User: The target is the bacillithiol system redox-active protein YtxJ from a Hydrogenedentes bacterium, possibly just one domain of it: MEELTTPEAAEAFLVRHGDAPVLVFKHSTRCPISAAALRRTEAWLAAKGDDAPPAARVNVVECRAVSNYLSERLGVSHASPQAFLCRSGRPFWHASHGAITGEALDGVETRGIPE

The starting nanobody is: EVKLVESGGGLVQPGGSLRLSCAASGSISGLLYTGWYRQTPGKQRDLVADINRFGSAIYGDSVKGRFTISRDNTKNTVYLQMNSLKPEDTAVYYCYGYAQSQGFYWGQGTQVTVSS

Predicted complex (target, then binder):
């Protein structure tokens, strides 16, 4: 999972893969709830293998500028832990805390821009 | 349920301007983003611009610097100001919105024609 430490890196990650889904995870490094959600997300990525979306993480306390950028850029109020699925620089799914599960991710991974 | 209605299309000369409006029948605050796609016959829809709840906008490469998207939450309306129009901007412009649980909402489209 790539670590995003600047707003420029976050923007580049959001758009680098075009219409292919990407995962962004907002992590609080000292929060057990965030650690558990991160482990569930990493397990889901590992289970997908070569089908896993590219994934990136922000450590929200250490990199607050990136965390703030993502809230404004994606149009979703801050939470940590918080996960996004995005394509073409736009979120199509987000969840926070206990809602970040492999089941939730499986349920949305195939959604895209129809038509 | 949100219903989107476009207006402001028409015929304009190259170099001219148009302002498109997209009025929503429900609150646009529940949409992750609202914006515009355009389509020429026989081609896929291309992103023109969209804007999220906090005013962050994305533009298609071919319209950057010429088009400006904005939103007025009190009127539940999104606007597309199109300046320096070119013949290649000729298309049907569709307003759209996206909600996580419902997917896309599409308007019926408004024709923009740029011709001398």
């Amino acid at each position: 999972m790539e670590e995003l430490t600047t707003p420029e890196a976050a923007e580049a990650f959001l758009v680098r893969h075009g219409d292919a889904p990407v995962l962004v995870f907002k992590h609080s490094t000292r929060c057990p709830i965030s650690a558990a959600a991160l482990r569930r997300t990493e397990a889901w990525l590992a289970a997908k293998g070569d089908d896993a979306p590219p994934a990136a993480r922000v450590n929200v306390v250490e990199c607050r500028a990136v965390s703030n950028y993502l809230s404004e850029r994606l149009g979703v109020s801050h939470a940590s832990p918080q996960a996004f699925l995005c394509r073409s620089g736009r979120p199509f799914w987000h969840a926070s805390h206990g809602a970040i599960t492999g089941e939730a991710l499986d349920g949305v991974e195939t959604r895209g821009i129809p038509e | 349920e949100v219903k989107l209605v476009e207006s402001g299309g028409g015929l304009v000369q190259p170099g001219g301007s148009l302002r498109l409006s997209c009025a929503a029948s429900g609150s646009i605050s529940g949409l992750l983003y609202t914006g515009w796609y355009r389509q020429t016959p026989g081609k896929q829809r291309d992103l023109v611009a969209d804007i999220n709840r906090f005013g962050s906008a994305i533009y298609g490469d071919s319209v950057k610097g010429r088009f400006t998207i904005s939103r007025d939450n009190t009127k539940n309306t999104v606007y597309l100001q199109m300046n320096s129009l070119k013949p290649e901007d000729t298309a049907v412009y569709y307003c759209y919105g996206y909600a996580q649980s419902q997917g896309f909402y599409w308007g019926q489209g408004t024709q923009v024609t740029v011709s001398s």

Where do they meet?

Advisor: Structures and binding outcomes here all come from prediction, and nothing is measured. Numbering runs sequentially along each chain, without an antibody scheme. The target offers a helix end at Ser71 to Leu74, the following loop, a strand from Arg90 to His94, and its tail around Pro114.

The binder's CDR2 covers the helix end and loop with Asn52, Arg53 and Phe54, while its Asp50 forms a salt bridge with target Arg90. Leu32 and Tyr33 in CDR1 and Tyr98 and Gln100 in CDR3 line the target strand. Each step is compared with the parent sequence, the best design so far.

User: What does Asn52Thr/Tyr98Trp do?

Advisor: It is predicted to bind far more weakly. In the parent, Asn52 hydrogen-bonds to the backbone of target Glu72 and Arg73, and Tyr98 to that of Phe92. The variant has no reliable pose, and neither mutation can be blamed alone.

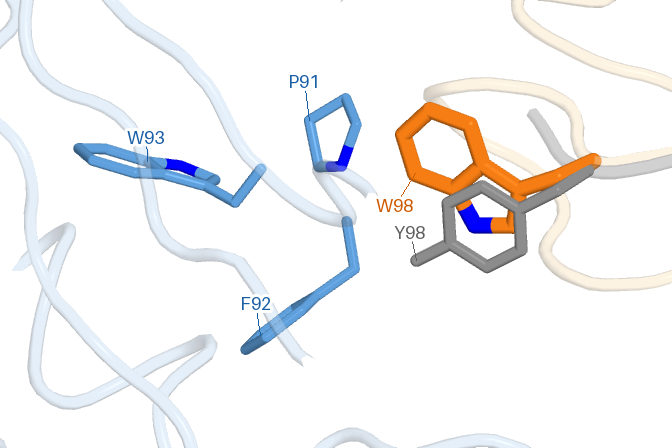
Tyr98Trp overlaid on the parent's pose near target Pro91, Phe92 and Trp93, with the old side chain gray, the new one orange and target residues blue. Throughout, dashed lines are the polar contacts of just the one model drawn; the text follows the consensus of the predictions, so the two can differ.

User: And Leu32Val/Tyr98Ile?

Advisor: This is computed to be highly unfavorable, with no dependable pose. Leu32 rests on target Pro91 and Tyr98 on Phe92, and the smaller, branched replacements may not reach them.

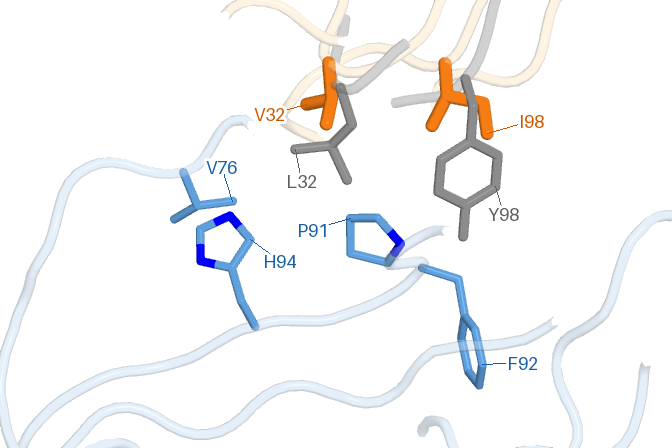
Leu32Val/Tyr98Ile overlaid on the parent's pose near target Val76, Pro91, Phe92 and His94.

User: What about Tyr98His alone?

Advisor: It is expected to hurt badly, leaving the binding mode uncertain. Histidine keeps a ring, but a smaller, more polar one that probably covers target Phe92 poorly.

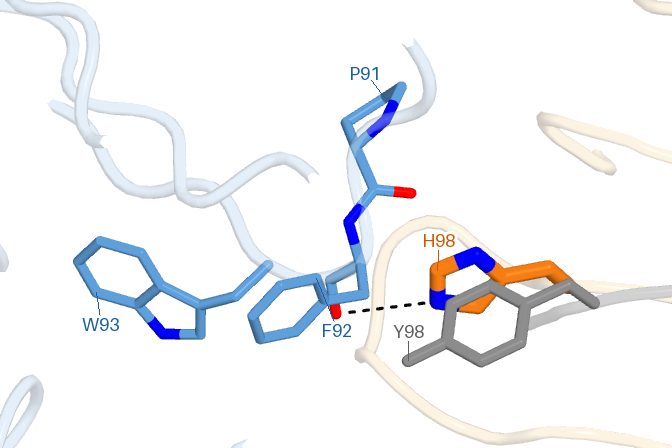
Tyr98His beside target Pro91, Phe92 and Trp93.

User: How does Leu32Asn/Asn52Thr fare?

Advisor: It is predicted to bind more tightly and becomes the parent sequence. Position 32 trades packing on target Pro91 for a hydrogen bond to the Gly75 backbone. Thr52 keeps the bond to target Glu72, drops the one to Arg73, and packs on Leu74 as well as Gly75.

Binder Tyr33 gains a bond to the target Pro91 backbone, while Arg53 and Tyr98 lose backbone bonds. Exposed backbone plausibly suits small polar side chains, though the credit belongs to the pair.

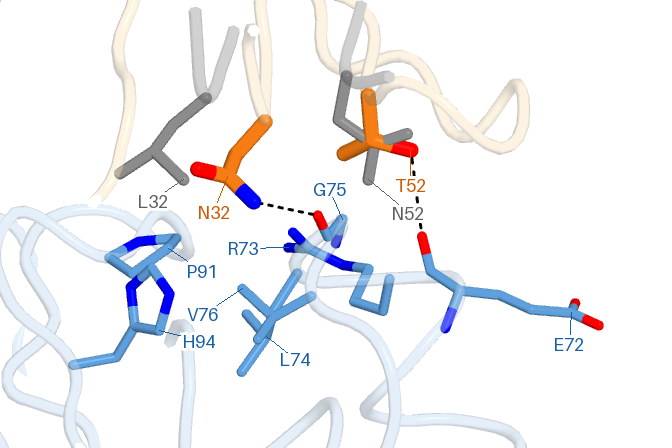
Leu32Asn/Asn52Thr with target Glu72 to Val76, Pro91 and His94.

User: What comes of Ile58Val/Phe104Leu?

Advisor: The pair is predicted to destabilize the complex. Ile58 in CDR2 lies against target Arg90, and Phe104 in CDR3 against Phe92. Their smaller replacements only graze the target, suggesting that the lost bulk matters.

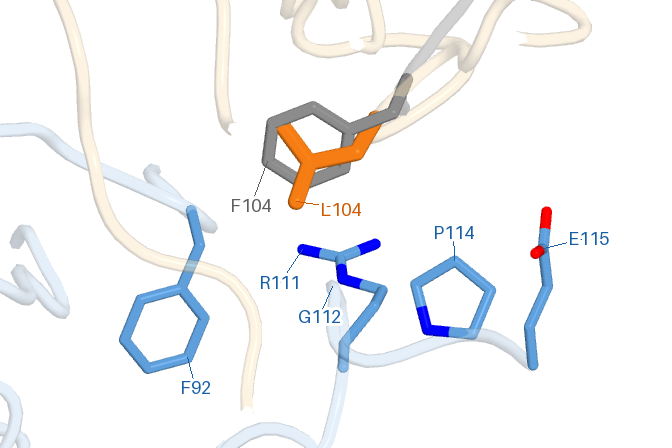
Phe104Leu near target Phe92, Arg111, Gly112 and Pro114.

User: And Tyr33Ile?

Advisor: It is predicted to be very harmful, and no convincing pose emerges. Tyr33 packs on target Arg90 and Pro91 and bonds to the latter's backbone. Isoleucine has neither the flat ring nor the hydroxyl that probably serve those roles.

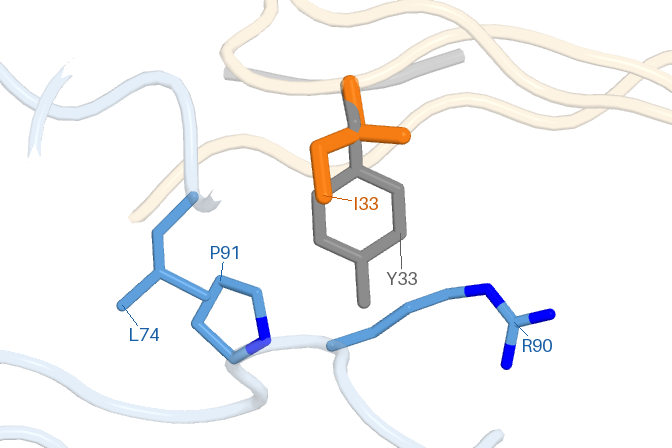
Tyr33Ile beside target Leu74, Arg90 and Pro91.

User: What happens with Gln100Glu?

Advisor: It is computed to be favorable and is carried forward. Like glutamine, Glu100 packs on target His94 and hydrogen-bonds to its side chain, though the backbone bond disappears. A carboxylate may be a better partner for histidine, but the contacts alone don't explain the gain.

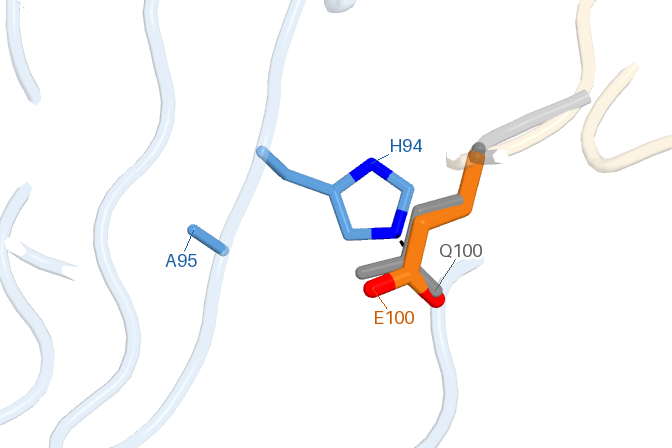
Gln100Glu beside target His94 and Ala95.

User: How about Thr52Ser/Phe104Leu?

Advisor: Much weaker binding is predicted, without a trustworthy pose. Serine lacks the methyl that may help Thr52 nestle against target Leu74 and Gly75, and leucine removes the ring lying on Phe92. Either could contribute.

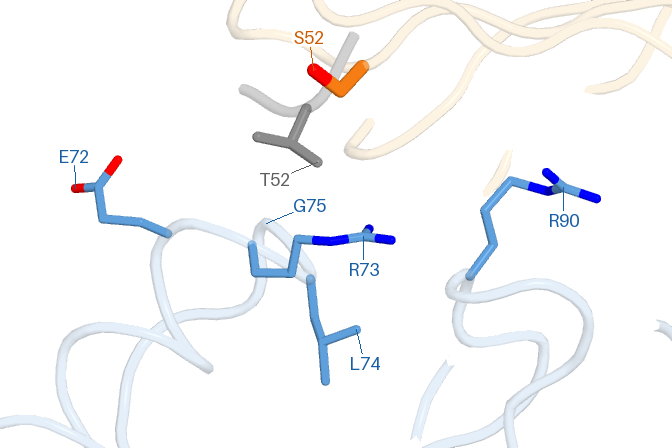
Thr52Ser near target Glu72 to Gly75 and Arg90.

User: What does Ile58Arg do?

Advisor: It is predicted to be harmless but no improvement, so the parent stays. Arg58 still packs on target Arg90 and adds a hydrogen bond to the Ser88 backbone. Placing two positive charges close together may cancel that benefit.

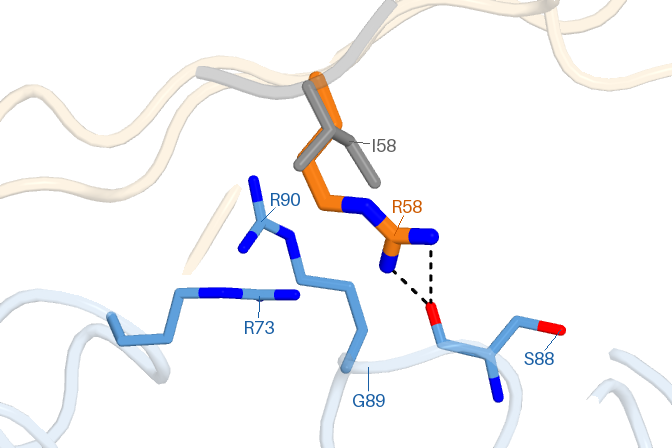
Ile58Arg near target Arg73, Ser88, Gly89 and Arg90.

User: And Phe54Leu/Ile58Trp?

Advisor: This is expected to hurt severely, and the pose becomes unreliable. Phe54 spreads over target Ser71, Glu72, Gly75 and Val76. Leucine may cover that patch poorly, or tryptophan may crowd target Arg90.

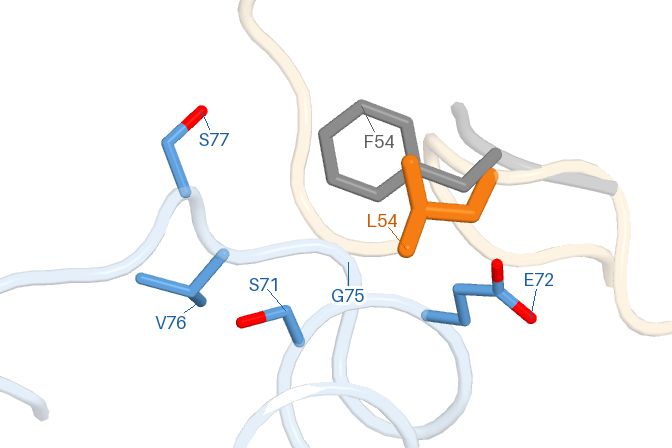
Phe54Leu overlaid on the parent's pose near target Ser71, Glu72 and Gly75 to Ser77.

User: What about Phe54Tyr/Phe104Met?

Advisor: The combination is computed to be unfavorable. Tyr54 keeps the ring's packing and adds a hydrogen bond to target Ser77. However, Met104 leaves target Phe92 without finding a steady partner, and Thr52 slips off target Leu74. The lost packing may outweigh the new bond.

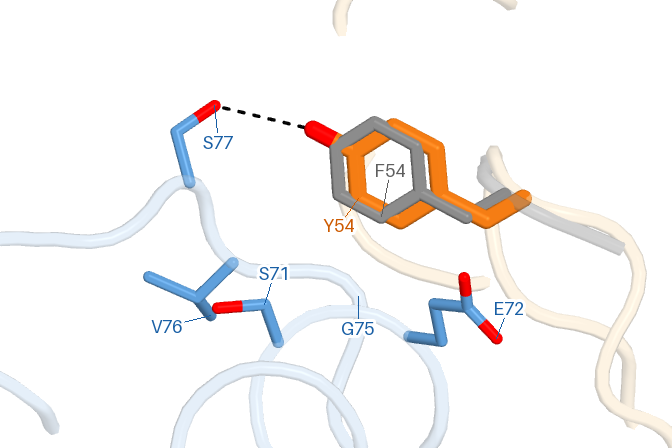
Phe54Tyr with target Ser71, Glu72 and Gly75 to Ser77.

User: How does Arg53Ala/Ser56Asp turn out?

Advisor: It is predicted to destabilize the complex greatly, with no credible pose. In the parent, Arg53 touches target Gly75, while Ser56 packs on Arg73 and makes a backbone hydrogen bond with Arg90. Aspartate might seem suited to those arginines, but any benefit fails to show alongside the shortening of residue 53.

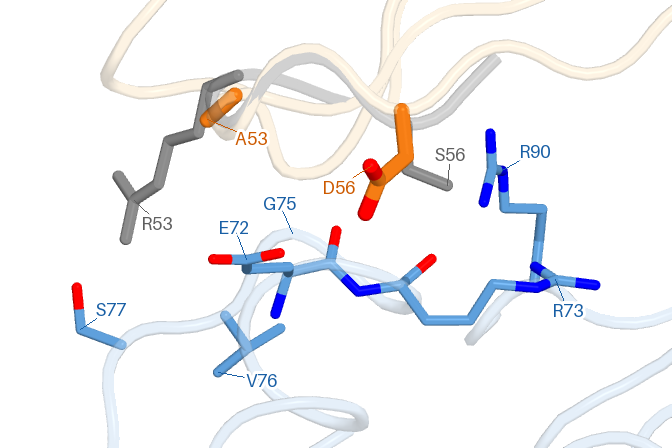
Arg53Ala/Ser56Asp overlaid on the parent's pose near target Glu72, Arg73, Gly75 to Ser77 and Arg90.

User: And Tyr33Arg/Phe104Tyr?

Advisor: It is predicted to bind far more weakly, and its placement is uncertain. Arginine replaces the ring on target Arg90 and Pro91 with a potentially repulsive charge. Tyr104 also brings a hydroxyl to a nonpolar contact with target Phe92.

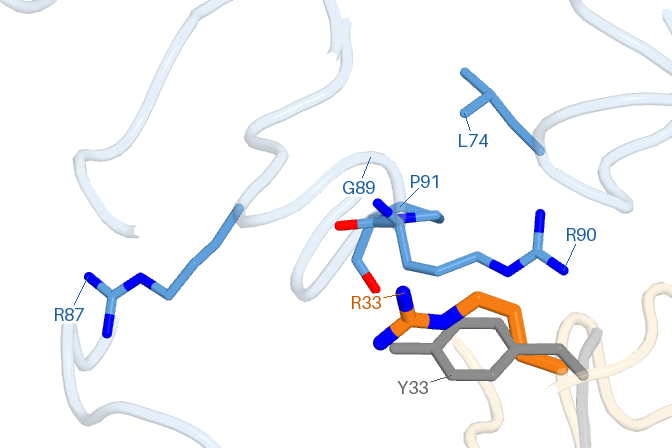
Tyr33Arg overlaid on the parent's pose near target Leu74, Arg87, Arg90 and Pro91.

User: What follows from Asp50Leu/Phe104Ile?

Advisor: The pair is computed to be strongly unfavorable, again without a reliable pose. Leucine cannot make Asp50's salt bridge to target Arg90, and isoleucine offers no aromatic face to Phe92. Both losses may matter.

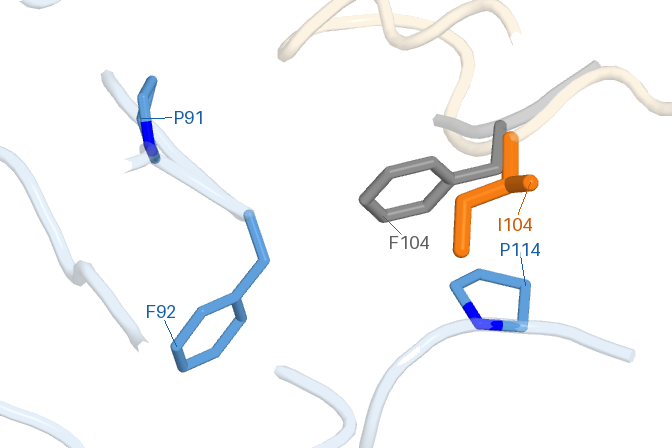
Phe104Ile overlaid on the parent's pose near target Pro91, Phe92 and Pro114.

User: What about Thr52Lys/Phe54Ser?

Advisor: It is predicted to be very harmful, and no pose is dependable. Lysine may be too long for threonine's place against the target Glu72 backbone, while serine gives up the ring covering the helix end.

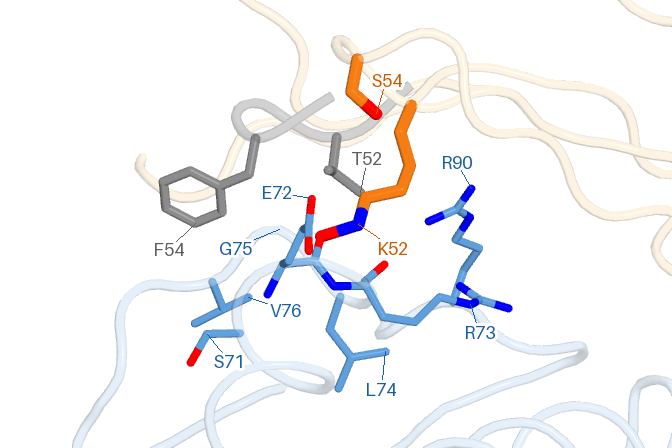
Thr52Lys/Phe54Ser near target Ser71 to Val76 and Arg90.

User: How does Tyr98Met do?

Advisor: It is expected to hurt. In the current parent, Tyr98 lies along target Pro91 to His94, hydrogen-bonding to Trp93 and His94. Methionine keeps only the Phe92 contact. Binder Glu100 also loses its bond to target His94, and Trp106 its contact with Pro114, so a large ring at 98 may support its neighbors.

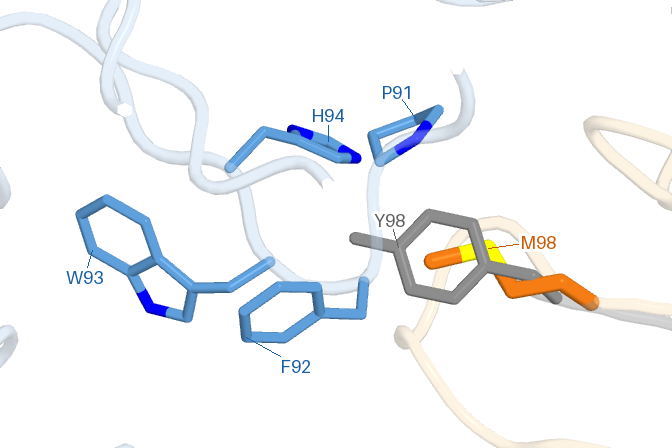
Tyr98Met beside target Pro91 to His94.

User: And Tyr98Trp alone?

Advisor: Predicted binding is about unchanged, so the parent stays. Trp98 packs on target Pro91 and Phe92 without tyrosine's hydrogen bonds, and binder Phe104 loses touch with Phe92. The broader ring may compensate. Tryptophan is thus tolerated here, although it accompanied a large predicted loss in the first step.

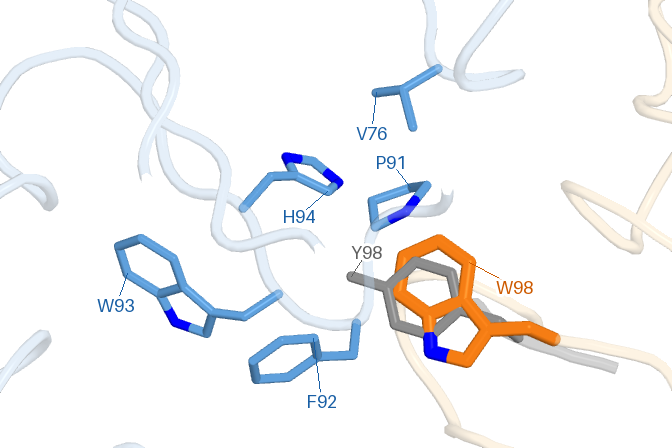
Tyr98Trp near target Val76 and Pro91 to His94.

User: What does Tyr98Trp/Ser101Tyr do?

Advisor: It is predicted to stabilize the complex and becomes the parent sequence. Trp98 again sits on target Pro91 and Phe92. Where Ser101 has no lasting contact, Tyr101 packs on target His94, although CDR2 loses contacts with target Leu74 and Val76. Since Tyr98Trp alone is neutral, the gain probably comes from Tyr101, at least alongside Trp98.

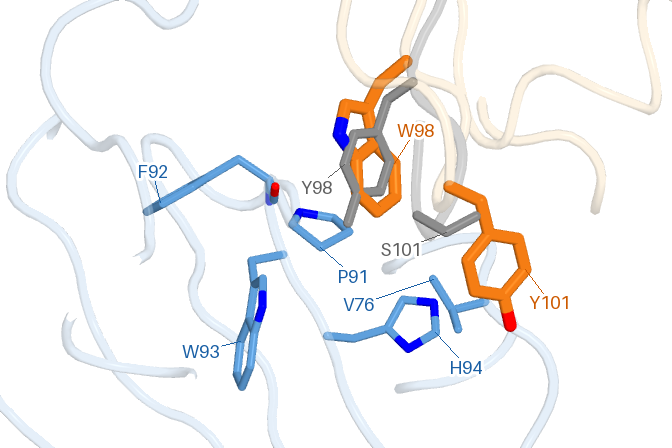
Tyr98Trp/Ser101Tyr near target Val76 and Pro91 to His94.

User: And Asp50Gln/Phe104Tyr?

Advisor: This is predicted to bind much more weakly. Gln50 still touches target Arg90 but loses the salt bridge and a backbone hydrogen bond, and binder Ser56 and Ile58 lose their Arg90 contacts too. Phe104 packs on target Phe92, Ile113 and Pro114, whereas Tyr104 keeps only Ile113. Both regions appear to loosen.

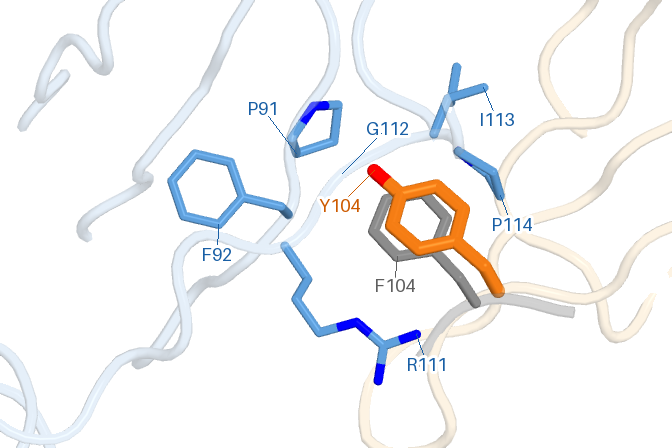
Phe104Tyr near target Pro91, Phe92 and Arg111 to Pro114.

User: Which design is best overall?

Advisor: The one carrying Leu32Asn/Asn52Thr/Tyr98Trp/Gln100Glu/Ser101Tyr, which has a confidently modelled interface and is predicted to bind far more tightly than the start: EVKLVESGGGLVQPGGSLRLSCAASGSISGLNYTGWYRQTPGKQRDLVADITRFGSAIYGDSVKGRFTISRDNTKNTVYLQMNSLKPEDTAVYYCYGWAEYQGFYWGQGTQVTVSS

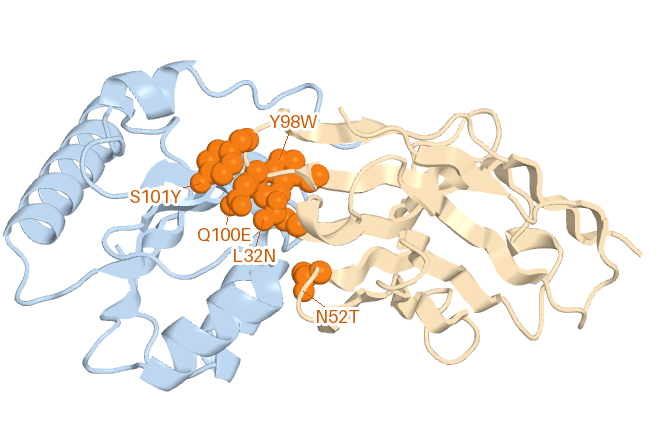
The final complex, with the target pale blue, the binder pale orange and side chains that differ from the start as orange spheres.

User: What does this target want from a binder?

Advisor: The predictions favor aromatic cover along the target strand: binder Tyr33 on Arg90 and Pro91, tyrosine or tryptophan at 98 on Phe92, and Phe104 between Phe92 and the tail. Target Arg90 suits an acidic partner, binder Asp50, with isoleucine or arginine tolerated at 58. Target His94 suits binder Glu100 and Tyr101. At the helix end and loop, they favor the small polar pair Asn32 and Thr52 against target backbone, beside a ring at binder position 54.

They argue against isoleucine or arginine at binder position 33, smaller side chains at 98, neutralizing Asp50 and replacing Phe104. The evidence at 50 and 104 is less direct, because those mutations always come paired with another.